Designing a nanobody against a chemotaxis-specific methylesterase

The target is a chemotaxis-specific methylesterase from Pseudomonadota, possibly just one domain of it, with the sequence: MSKIRVLSVDDSALMRQIMTEIINSHSDMEMVATAPDPLVARDLIKKYNPDVLTLDVEMRAWTASIFWKN

The starting nanobody, numbered sequentially along its chain, is: QVQLVESGGGLVQAGGSLRLACIASGRTSHIFATAWFRQAPGKEREFVAAISWVLGTTYYGESVKGRFTISRDNAKNTVYLQMNRLKPEDTAVYFCAAYVFLDSNRIPTGYYTFWGQGTQVTVSS

The two are predicted to dock like this:
């Protein structure tokens, strides 16, 4: 029974905490890491190899720009 | 697509109580959390309290823990902030924010934040 592995990116510690509780409330999901910015997220994605990212709309452009350059 | 209106602010003596309301309208079905922030003149915006619409979990800033209670009316799109034992340093404009999922997928890929216009709370000593 494998869980969907999620990573969230948000510069607000509050939002990272709320998203963790929401994701972990589903029996078939788990939050494997959270990141405060796209640079930390890049390192954590390599480490944890998540299935799904979830992020604030304002963070999407910044995150895409960093991943696109690499 | 989501509108927020704050109410319940006003002038109160130190030690008193106020209850703020944040009333959401529009496409409210994807709201997953509501938070209160406050800002006093010349200071940065400060987190006050938040509630998850999904689990009902509550979160508080250290300066208000034990004095303020955030709650949600299940039958309404309204979140309340009960403020007890008010102090002059609680004087600020209080804003609510709603966090709204982009889509209805079980695993949300993104969200927006919507802000109210604020309500003034003034605590006199």
């Amino acid at each position: 029974m494998s869980k969907i592995r999620v990573l969230s990116v948000d510069d607000s510690a509050l939002m990272r905490q709320i998203m963790t509780e929401i994701i972990n409330s589903h029996s078939d999901m788990e939050m494997v890491a959270t990141a405060p910015d796209p640079l930390v997220a890049r390192d954590l994605i390599k480490k944890y190899n998540p299935d799904v990212l979830t992020l604030d709309v304002e963070m999407r452009a910044w995150t895409a720009s960093i991943f696109w350059k690499n | 697509q989501v509108q927020l209106v704050e109410s319940g602010g006003g002038l109160v003596q130190a030690g008193g109580s106020l209850r703020l309301a944040c009333i959401a309208s529009g496409r409210t079905s994807h709201i997953f959390a509501t938070a209160w922030f406050r800002q006093a003149p010349g200071k940065e915006r400060e987190f006050v309290a938040a509630i998850s619409w999904v689990l009902g979990t509550t979160y508080y800033g250290e300066s208000v823990k034990g004095r303020f209670t955030i709650s949600r009316d299940n039958a309404k799109n309204t979140v309340y902030l009960q403020m007890n034992r008010l102090k002059p340093e609680d004087t600020a404009v209080y804003f609510c924010a709603a966090y709204v999922f982009l889509d209805s997928n079980r695993i949300p890929t993104g969200y927006y934040t919507f802000w109210g216009q604020g309500t003034q709370v003034t605590v006199s000593s």

The site has two parts. The nanobody's CDR1 and CDR2 face a target helix bearing L14, M15, Q17, I18, M19, E21, I22 and S25. CDR3 reaches this helix too, but mainly follows the target strand from V52 to D56, near target D10, V57 and R60. All structures and changes in binding here are predictions, not measurements.

Each trial mutates the incumbent, the best design so far. Mutations are always in the nanobody, and target residues are identified as such.

Trial 1 makes I107H, T109V, G110L and Y112E in CDR3, and predicted affinity increases. H107 gives up isoleucine's contacts with target I4 and M29 but hydrogen-bonds to the backbone of target L53. V109 trades bonds to target R60 for an added backbone pairing with target L53. L110 lies against target L55, V57 and R60, where glycine offered little, and E112 keeps the contact with target V57. A closer fit along the strand plausibly outweighs losses such as R106's salt bridge to target D28, though no mutation can be credited alone. This design becomes the incumbent.

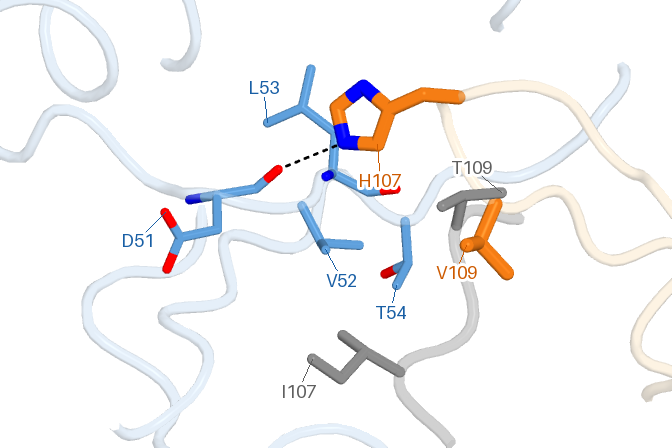
I107H and T109V beside target D51 to T54, with the old binder overlaid on the new pose, old side chains gray, new ones orange and target residues blue. Throughout, dashed lines are the polar contacts of just the one model drawn; the text goes by what most predictions agree on, which may be fewer bonds.

Trial 2 makes Y59K in CDR2 and T113K in CDR3, which is expected to reduce affinity. Y59 spans target L14, Q17, I18 and E21, hydrogen-bonding to the last. Lysine forms a salt bridge there but loses target Q17, while K113 only grazes target D56. An exposed charge pair may be poor payment for a broad ring. The incumbent stays.

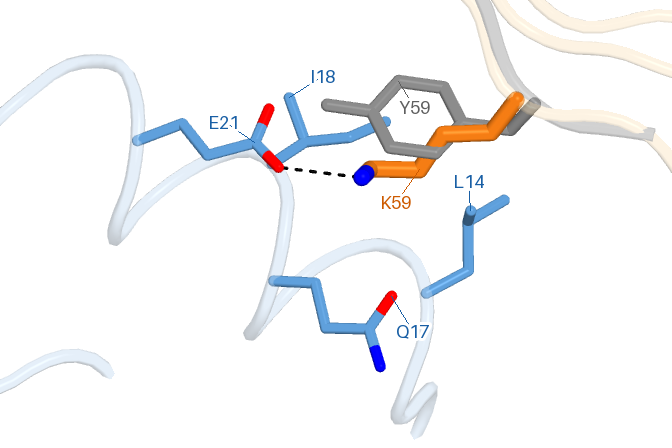
Y59K with target L14, Q17, I18 and E21.

Trial 3 makes P108V in CDR3, and the result is expected to be a stronger binder. Proline touches target L53 and L55, whereas valine touches target L55 and T63. Neighboring H107 exchanges its side-chain contacts for backbone pairing with target L53. Valine suits an extended chain, so it may help the loop lie alongside the strand. V108 is carried forward.

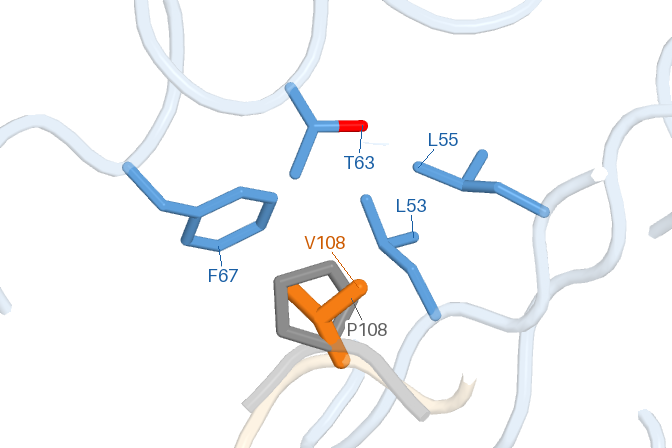
P108V with target L53, L55, T63 and F67.

Trial 4 makes L55F in CDR2 with L102V, H107F and L110Y in CDR3, and predicted affinity is essentially unchanged. Y110 adds a hydrogen bond to target T63, F107 reaches target F67, and V102 still meets target V57. However, F55 loses target E21 and V109 loses target T54. Gains and losses may cancel, and the incumbent stays.

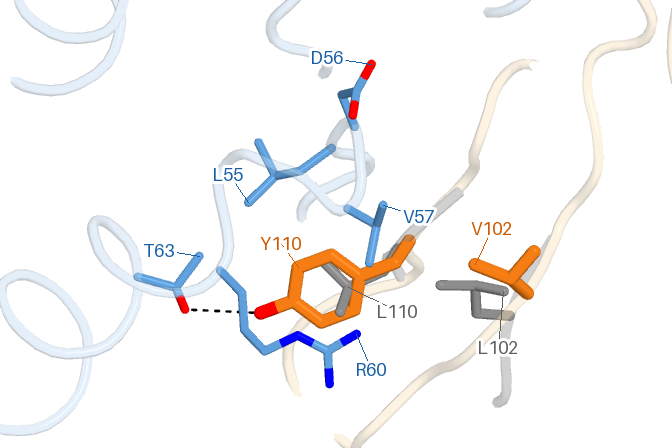
L110Y and L102V with target L55, D56, V57, R60 and T63.

Trial 5 makes L55N and T113R, a pair expected to enhance affinity. Leucine rests against target E21 and S25, which asparagine only brushes, and R113 finds no lasting partner. Elsewhere, H107 gains target W68 while F32 loses target I18. A polar residue may suit this polar edge of the helix, but the contacts offer no clear explanation. Both mutations enter the incumbent.

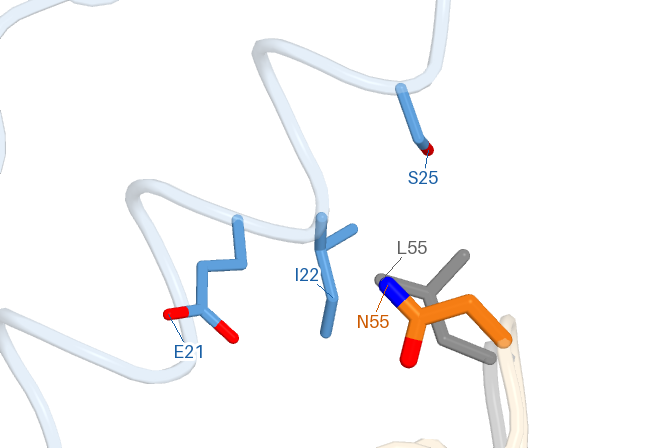
L55N with target E21, I22 and S25.

Trial 6 makes E112R, and predicted affinity decreases. Either side chain touches target V57, but H107 loses target W68. The charge reversal may be unfavorable with target R60 in the vicinity, although no direct repulsion appears. E112 stays.

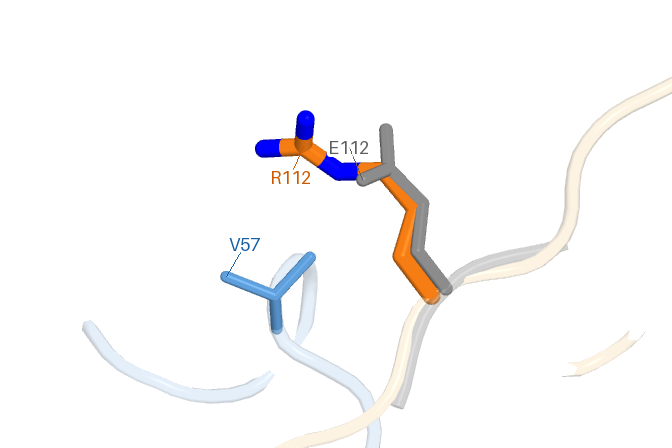
E112R with target V57.

Trial 7 makes N55E, L102W, H107F and V108H, and the design is expected to be a much weaker binder. E55 brings negative charge close to target E21. F107 lacks histidine's contact with target W68 and its hydrogen bond to the backbone of target D51, a bond phenylalanine's ring cannot make. H108 meets target L53 instead of T63, and W102 adds target R60. Repulsion and the lost bond are both plausible costs. None is kept.

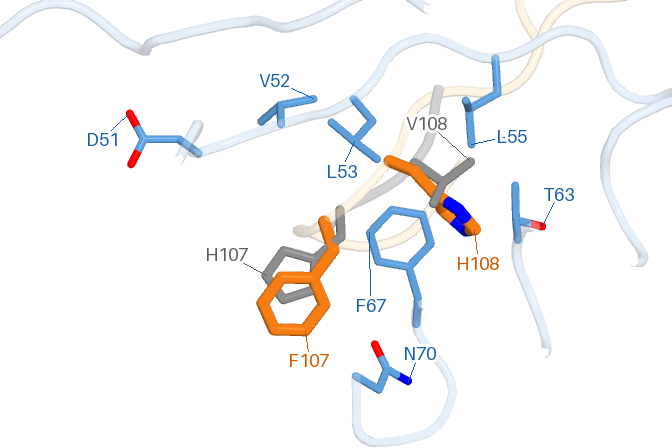
H107F and V108H with target D51, L53, T63 and F67.

Trial 8 makes H107L, V109T, E112K and R113T, and predicted affinity falls sharply. L107 keeps its backbone pairing but exchanges target D51 and W68 for F67. The other positions show no change in contacts, although K112 again reverses a charge. The changes at 107 and 112 are the likeliest causes, and the incumbent stays.

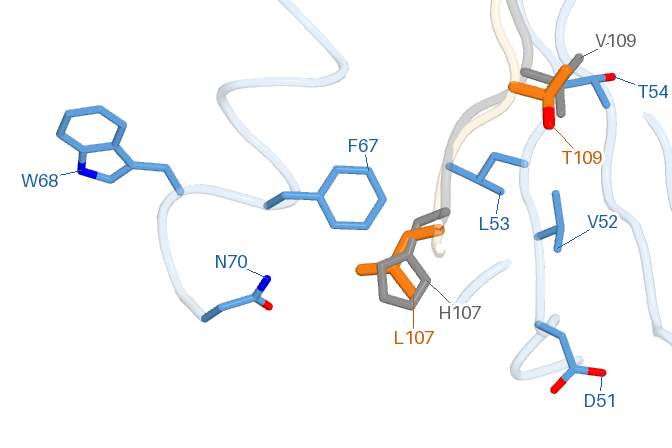
V109T and H107L with target D51 to T54, F67 and W68.

Trial 9 makes F32L in CDR1 with Y59A, L102W and L110F, which is expected to reduce affinity greatly. L32 loses phenylalanine's hold on target M15, M19 and I22, and A59 retains only a contact with target E21. W102 adds target R60 and F110 adds target T63, but extra bulk there apparently cannot replace the rings covering the helix. H107 also loses target D51 and W68. All are discarded.

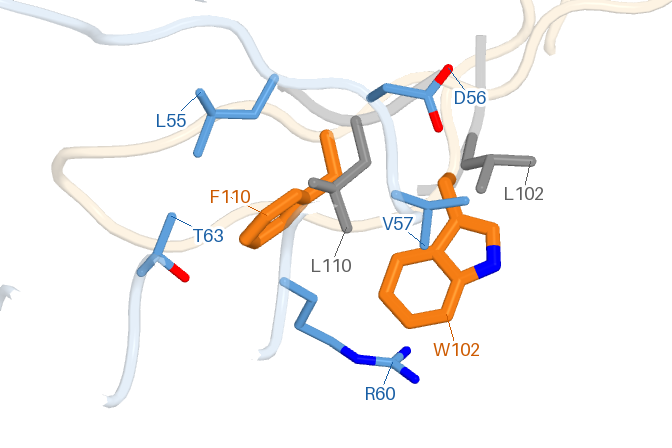
L110F and L102W with target L55, V57, R60 and T63.

Trial 10 makes Y59Q and L102I, giving what is expected to be a weaker binder. I102 still touches target V57. Q59 preserves the hydrogen bond to target E21 and the contact with Q17, but leaves target L14 and I18. This suggests that tyrosine's nonpolar surface matters beyond its hydrogen bond. The incumbent stays.

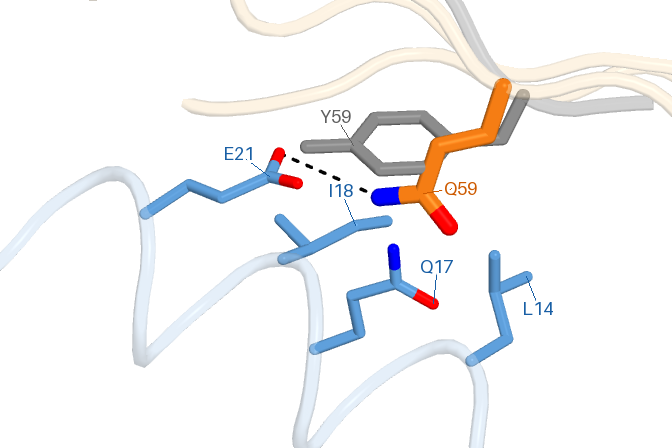
Y59Q with target L14, Q17, I18 and E21.

Trial 11 makes Y111R in CDR3, and predicted affinity decreases steeply. Tyrosine hydrogen-bonds to target D10 while nestling among target M15, M19, L55 and D56. Arginine keeps the backbone pairing, forms a salt bridge with target D10 and bonds to the backbone of target V9, yet loses both methionines. This largely hydrophobic pocket seems to need a ring more than a charge. Y111 stays.

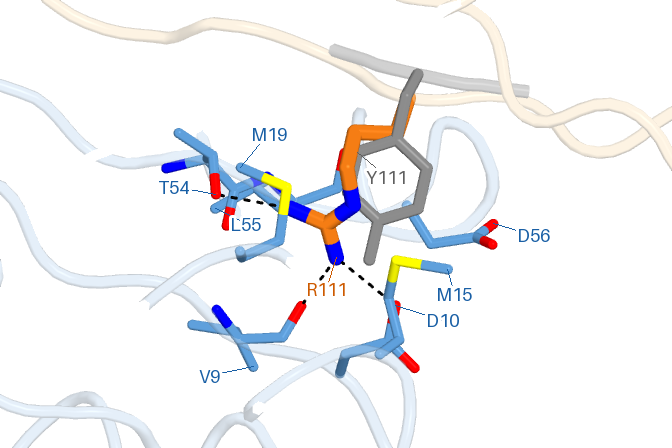
Y111R with target V9, D10, M15, M19 and L55.

Trial 12 makes A33K in CDR1 and Y111Q, a combination expected to reduce affinity severely. The complex cannot be modelled reliably, so the new contacts are unknown. Lysine may crowd target I18, against which the small A33 sits, and glutamine lacks tyrosine's ring. Neither is kept.

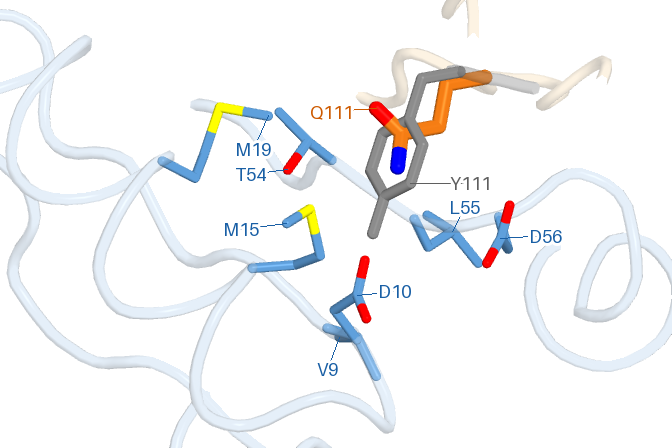
Y111Q with target D10, M15, M19 and L55.

Trial 13 makes F32H and S52F in CDR2, and predicted affinity drops greatly. Again the binding arrangement is too uncertain to read. Histidine may be too polar for target M15, M19 and I22, or phenylalanine too large where serine just reaches target I22. The incumbent stays.

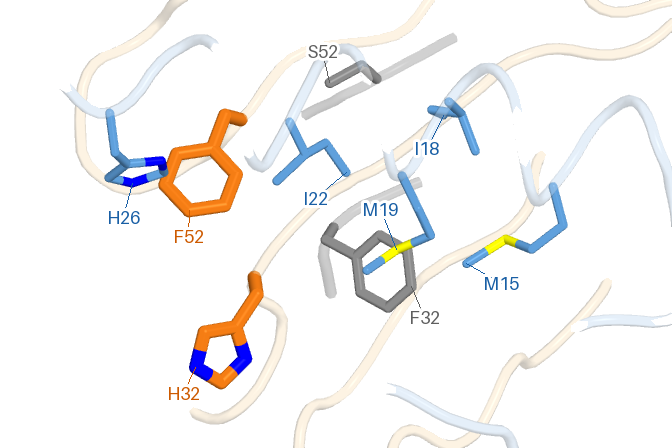
F32H and S52F with target M15, I18, M19 and I22.

Trial 14 makes F101Y in CDR3, which is expected to reduce affinity. Phenylalanine touches target M19, but tyrosine has no stable contact, and Y111 loses that methionine too. The added hydroxyl probably disturbs a snug nonpolar cluster. F101 stays.

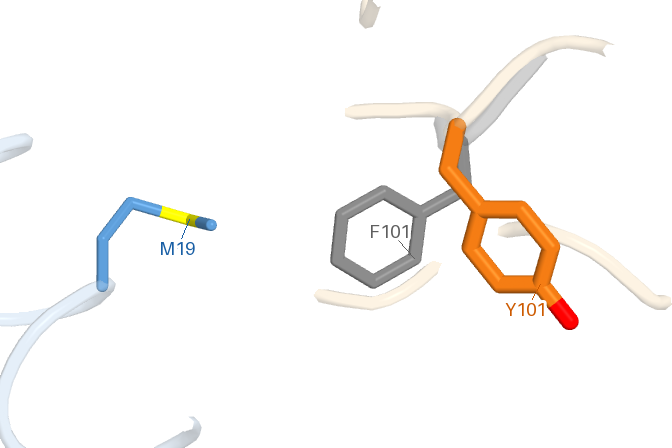
F101Y with target M19.

Trial 15 makes S52I, Y59N, F101L and R106H, and a much weaker binder is expected. I52 gains packing against target I18 and I22, but N59 keeps only the hydrogen bond to target E21. L101 and Y111 both lose target M19, and H106 lacks arginine's bond to the backbone of target N70. The losses apparently dominate, and none of the mutations is kept.

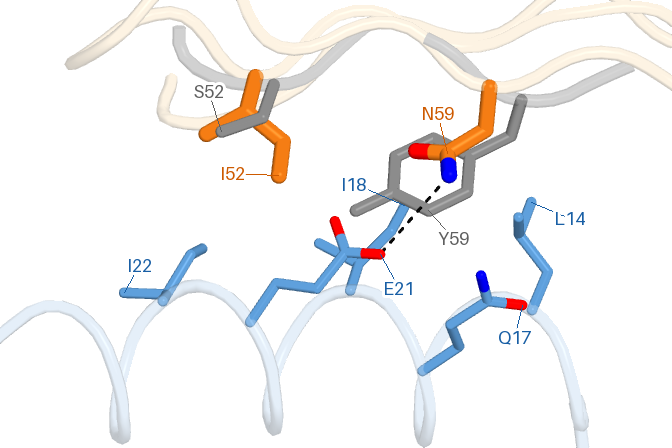
Y59N and S52I with target L14, Q17, I18, E21 and I22.

Trial 16 makes F101W and Y111L, and predicted affinity decreases substantially. W101 loses target M19. L111 retains target M19, L55 and the backbone pairing, but loses target M15, D56 and the hydrogen bond to D10. Hydrophobicity alone seems insufficient without the right shape. The incumbent stays.

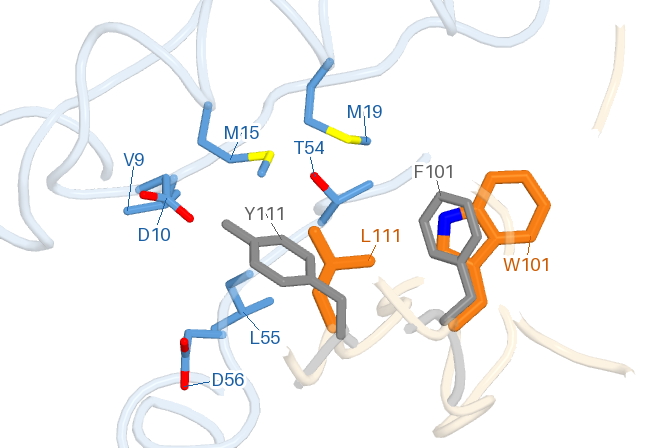
Y111L and F101W with target D10, M15, M19, L55 and D56.

Trial 17 makes N105S and H107L in CDR3, which is expected to reduce affinity sharply. Neither residue at 105 engages the target consistently. L107 again reaches target F67 at the expense of W68 and the bond to D51. That points to the histidine, though an effect of S105 on loop shape remains possible. Both are discarded.

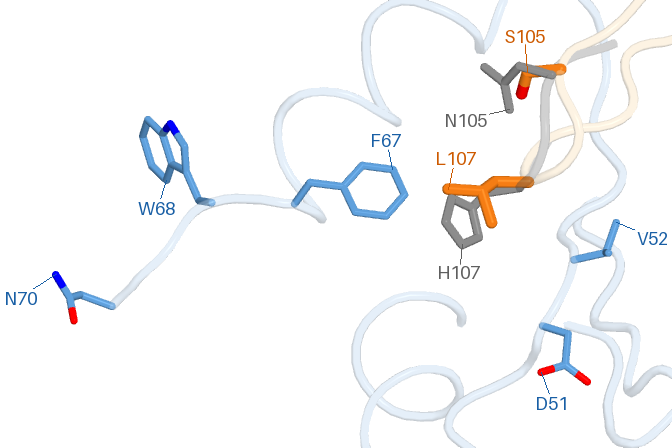
H107L and N105S with target D51, F67 and W68.

Trial 18 makes N55F and T57R in CDR2 with F101V and H107W, and predicted affinity is far lower. R57 gains a salt bridge to target E21, and F55 touches target S25. However, V101 loses target M19, W107 loses target D51 and W68, and other CDR3 contacts loosen. The new charge pair apparently cannot compensate, and the incumbent stays.

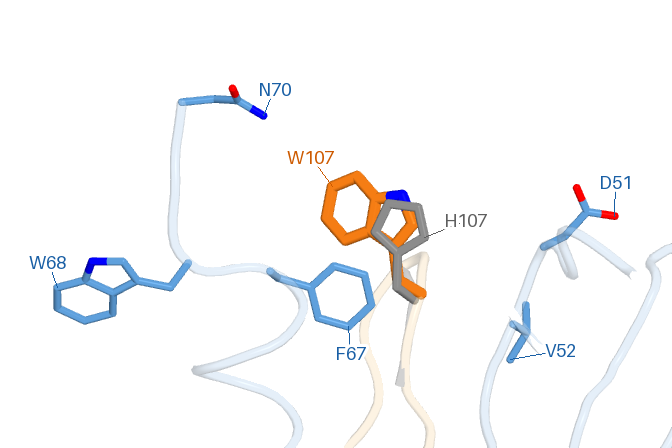
H107W with target D51, V52, F67 and W68.

Trial 19 makes N55L, H107G, V109T and L110G, and the design is expected to be a far weaker binder. L55 regains target E21 and S25. Backbone pairing survives, but G107 loses target D51 and W68, T109 loses target T54, and G110 scarcely meets target L55 and V57. The strand pairing probably needs side-chain support, and glycines also make a loop costlier to order. None is kept.

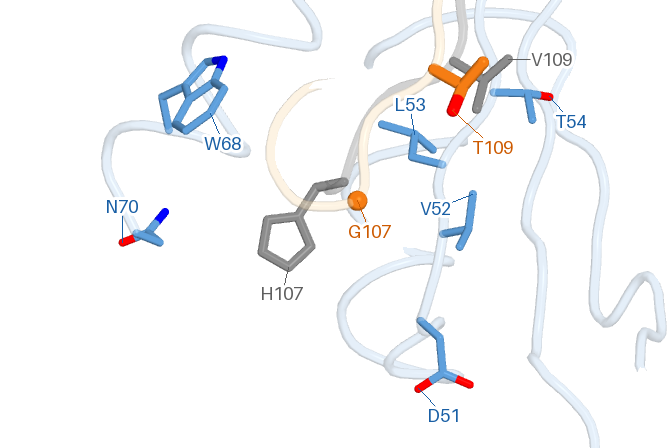
V109T and H107G with target D51, L53, T54 and W68.

The best design overall comes from trial 5 and carries L55N, I107H, P108V, T109V, G110L, Y112E and T113R. Its interface is modelled with confidence, and it is expected to be a much stronger binder than the start. Its sequence is: QVQLVESGGGLVQAGGSLRLACIASGRTSHIFATAWFRQAPGKEREFVAAISWVNGTTYYGESVKGRFTISRDNAKNTVYLQMNRLKPEDTAVYFCAAYVFLDSNRHVVLYERFWGQGTQVTVSS

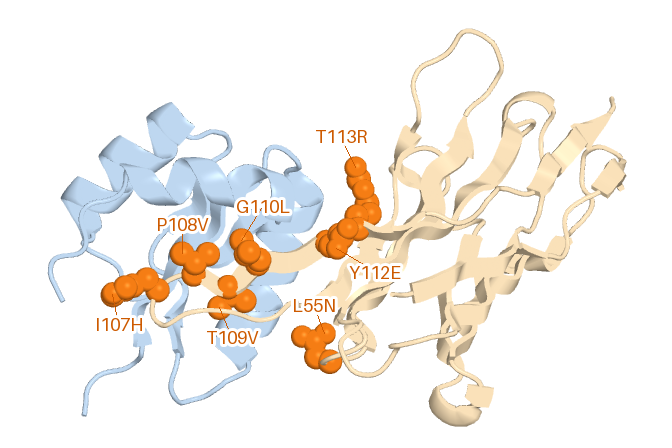
The final complex, with the target pale blue, the binder pale orange and side chains that differ from the start as orange spheres.

Against this target, the predictions favor aromatic cover for the helix: nanobody F32 over target M15, M19 and I22, Y59 across target L14, I18 and E21, F101 against target M19, and Y111 between the methionines and target D10. Single mutations support the last two directly, while the others rest on combined changes.

Along the strand, the predictions favor a CDR3 that pairs backbone to backbone with target L53, L55 and V57. Nanobody V108, V109 and L110 supply nonpolar packing, and H107 offers both a hydrogen bond to target D51 and a ring against target W68. The predictions disfavor trading the aromatic anchors for salt bridges, stripping this loop down to glycines, placing positive charge at nanobody position 112 and, less certainly, putting an acid near target E21.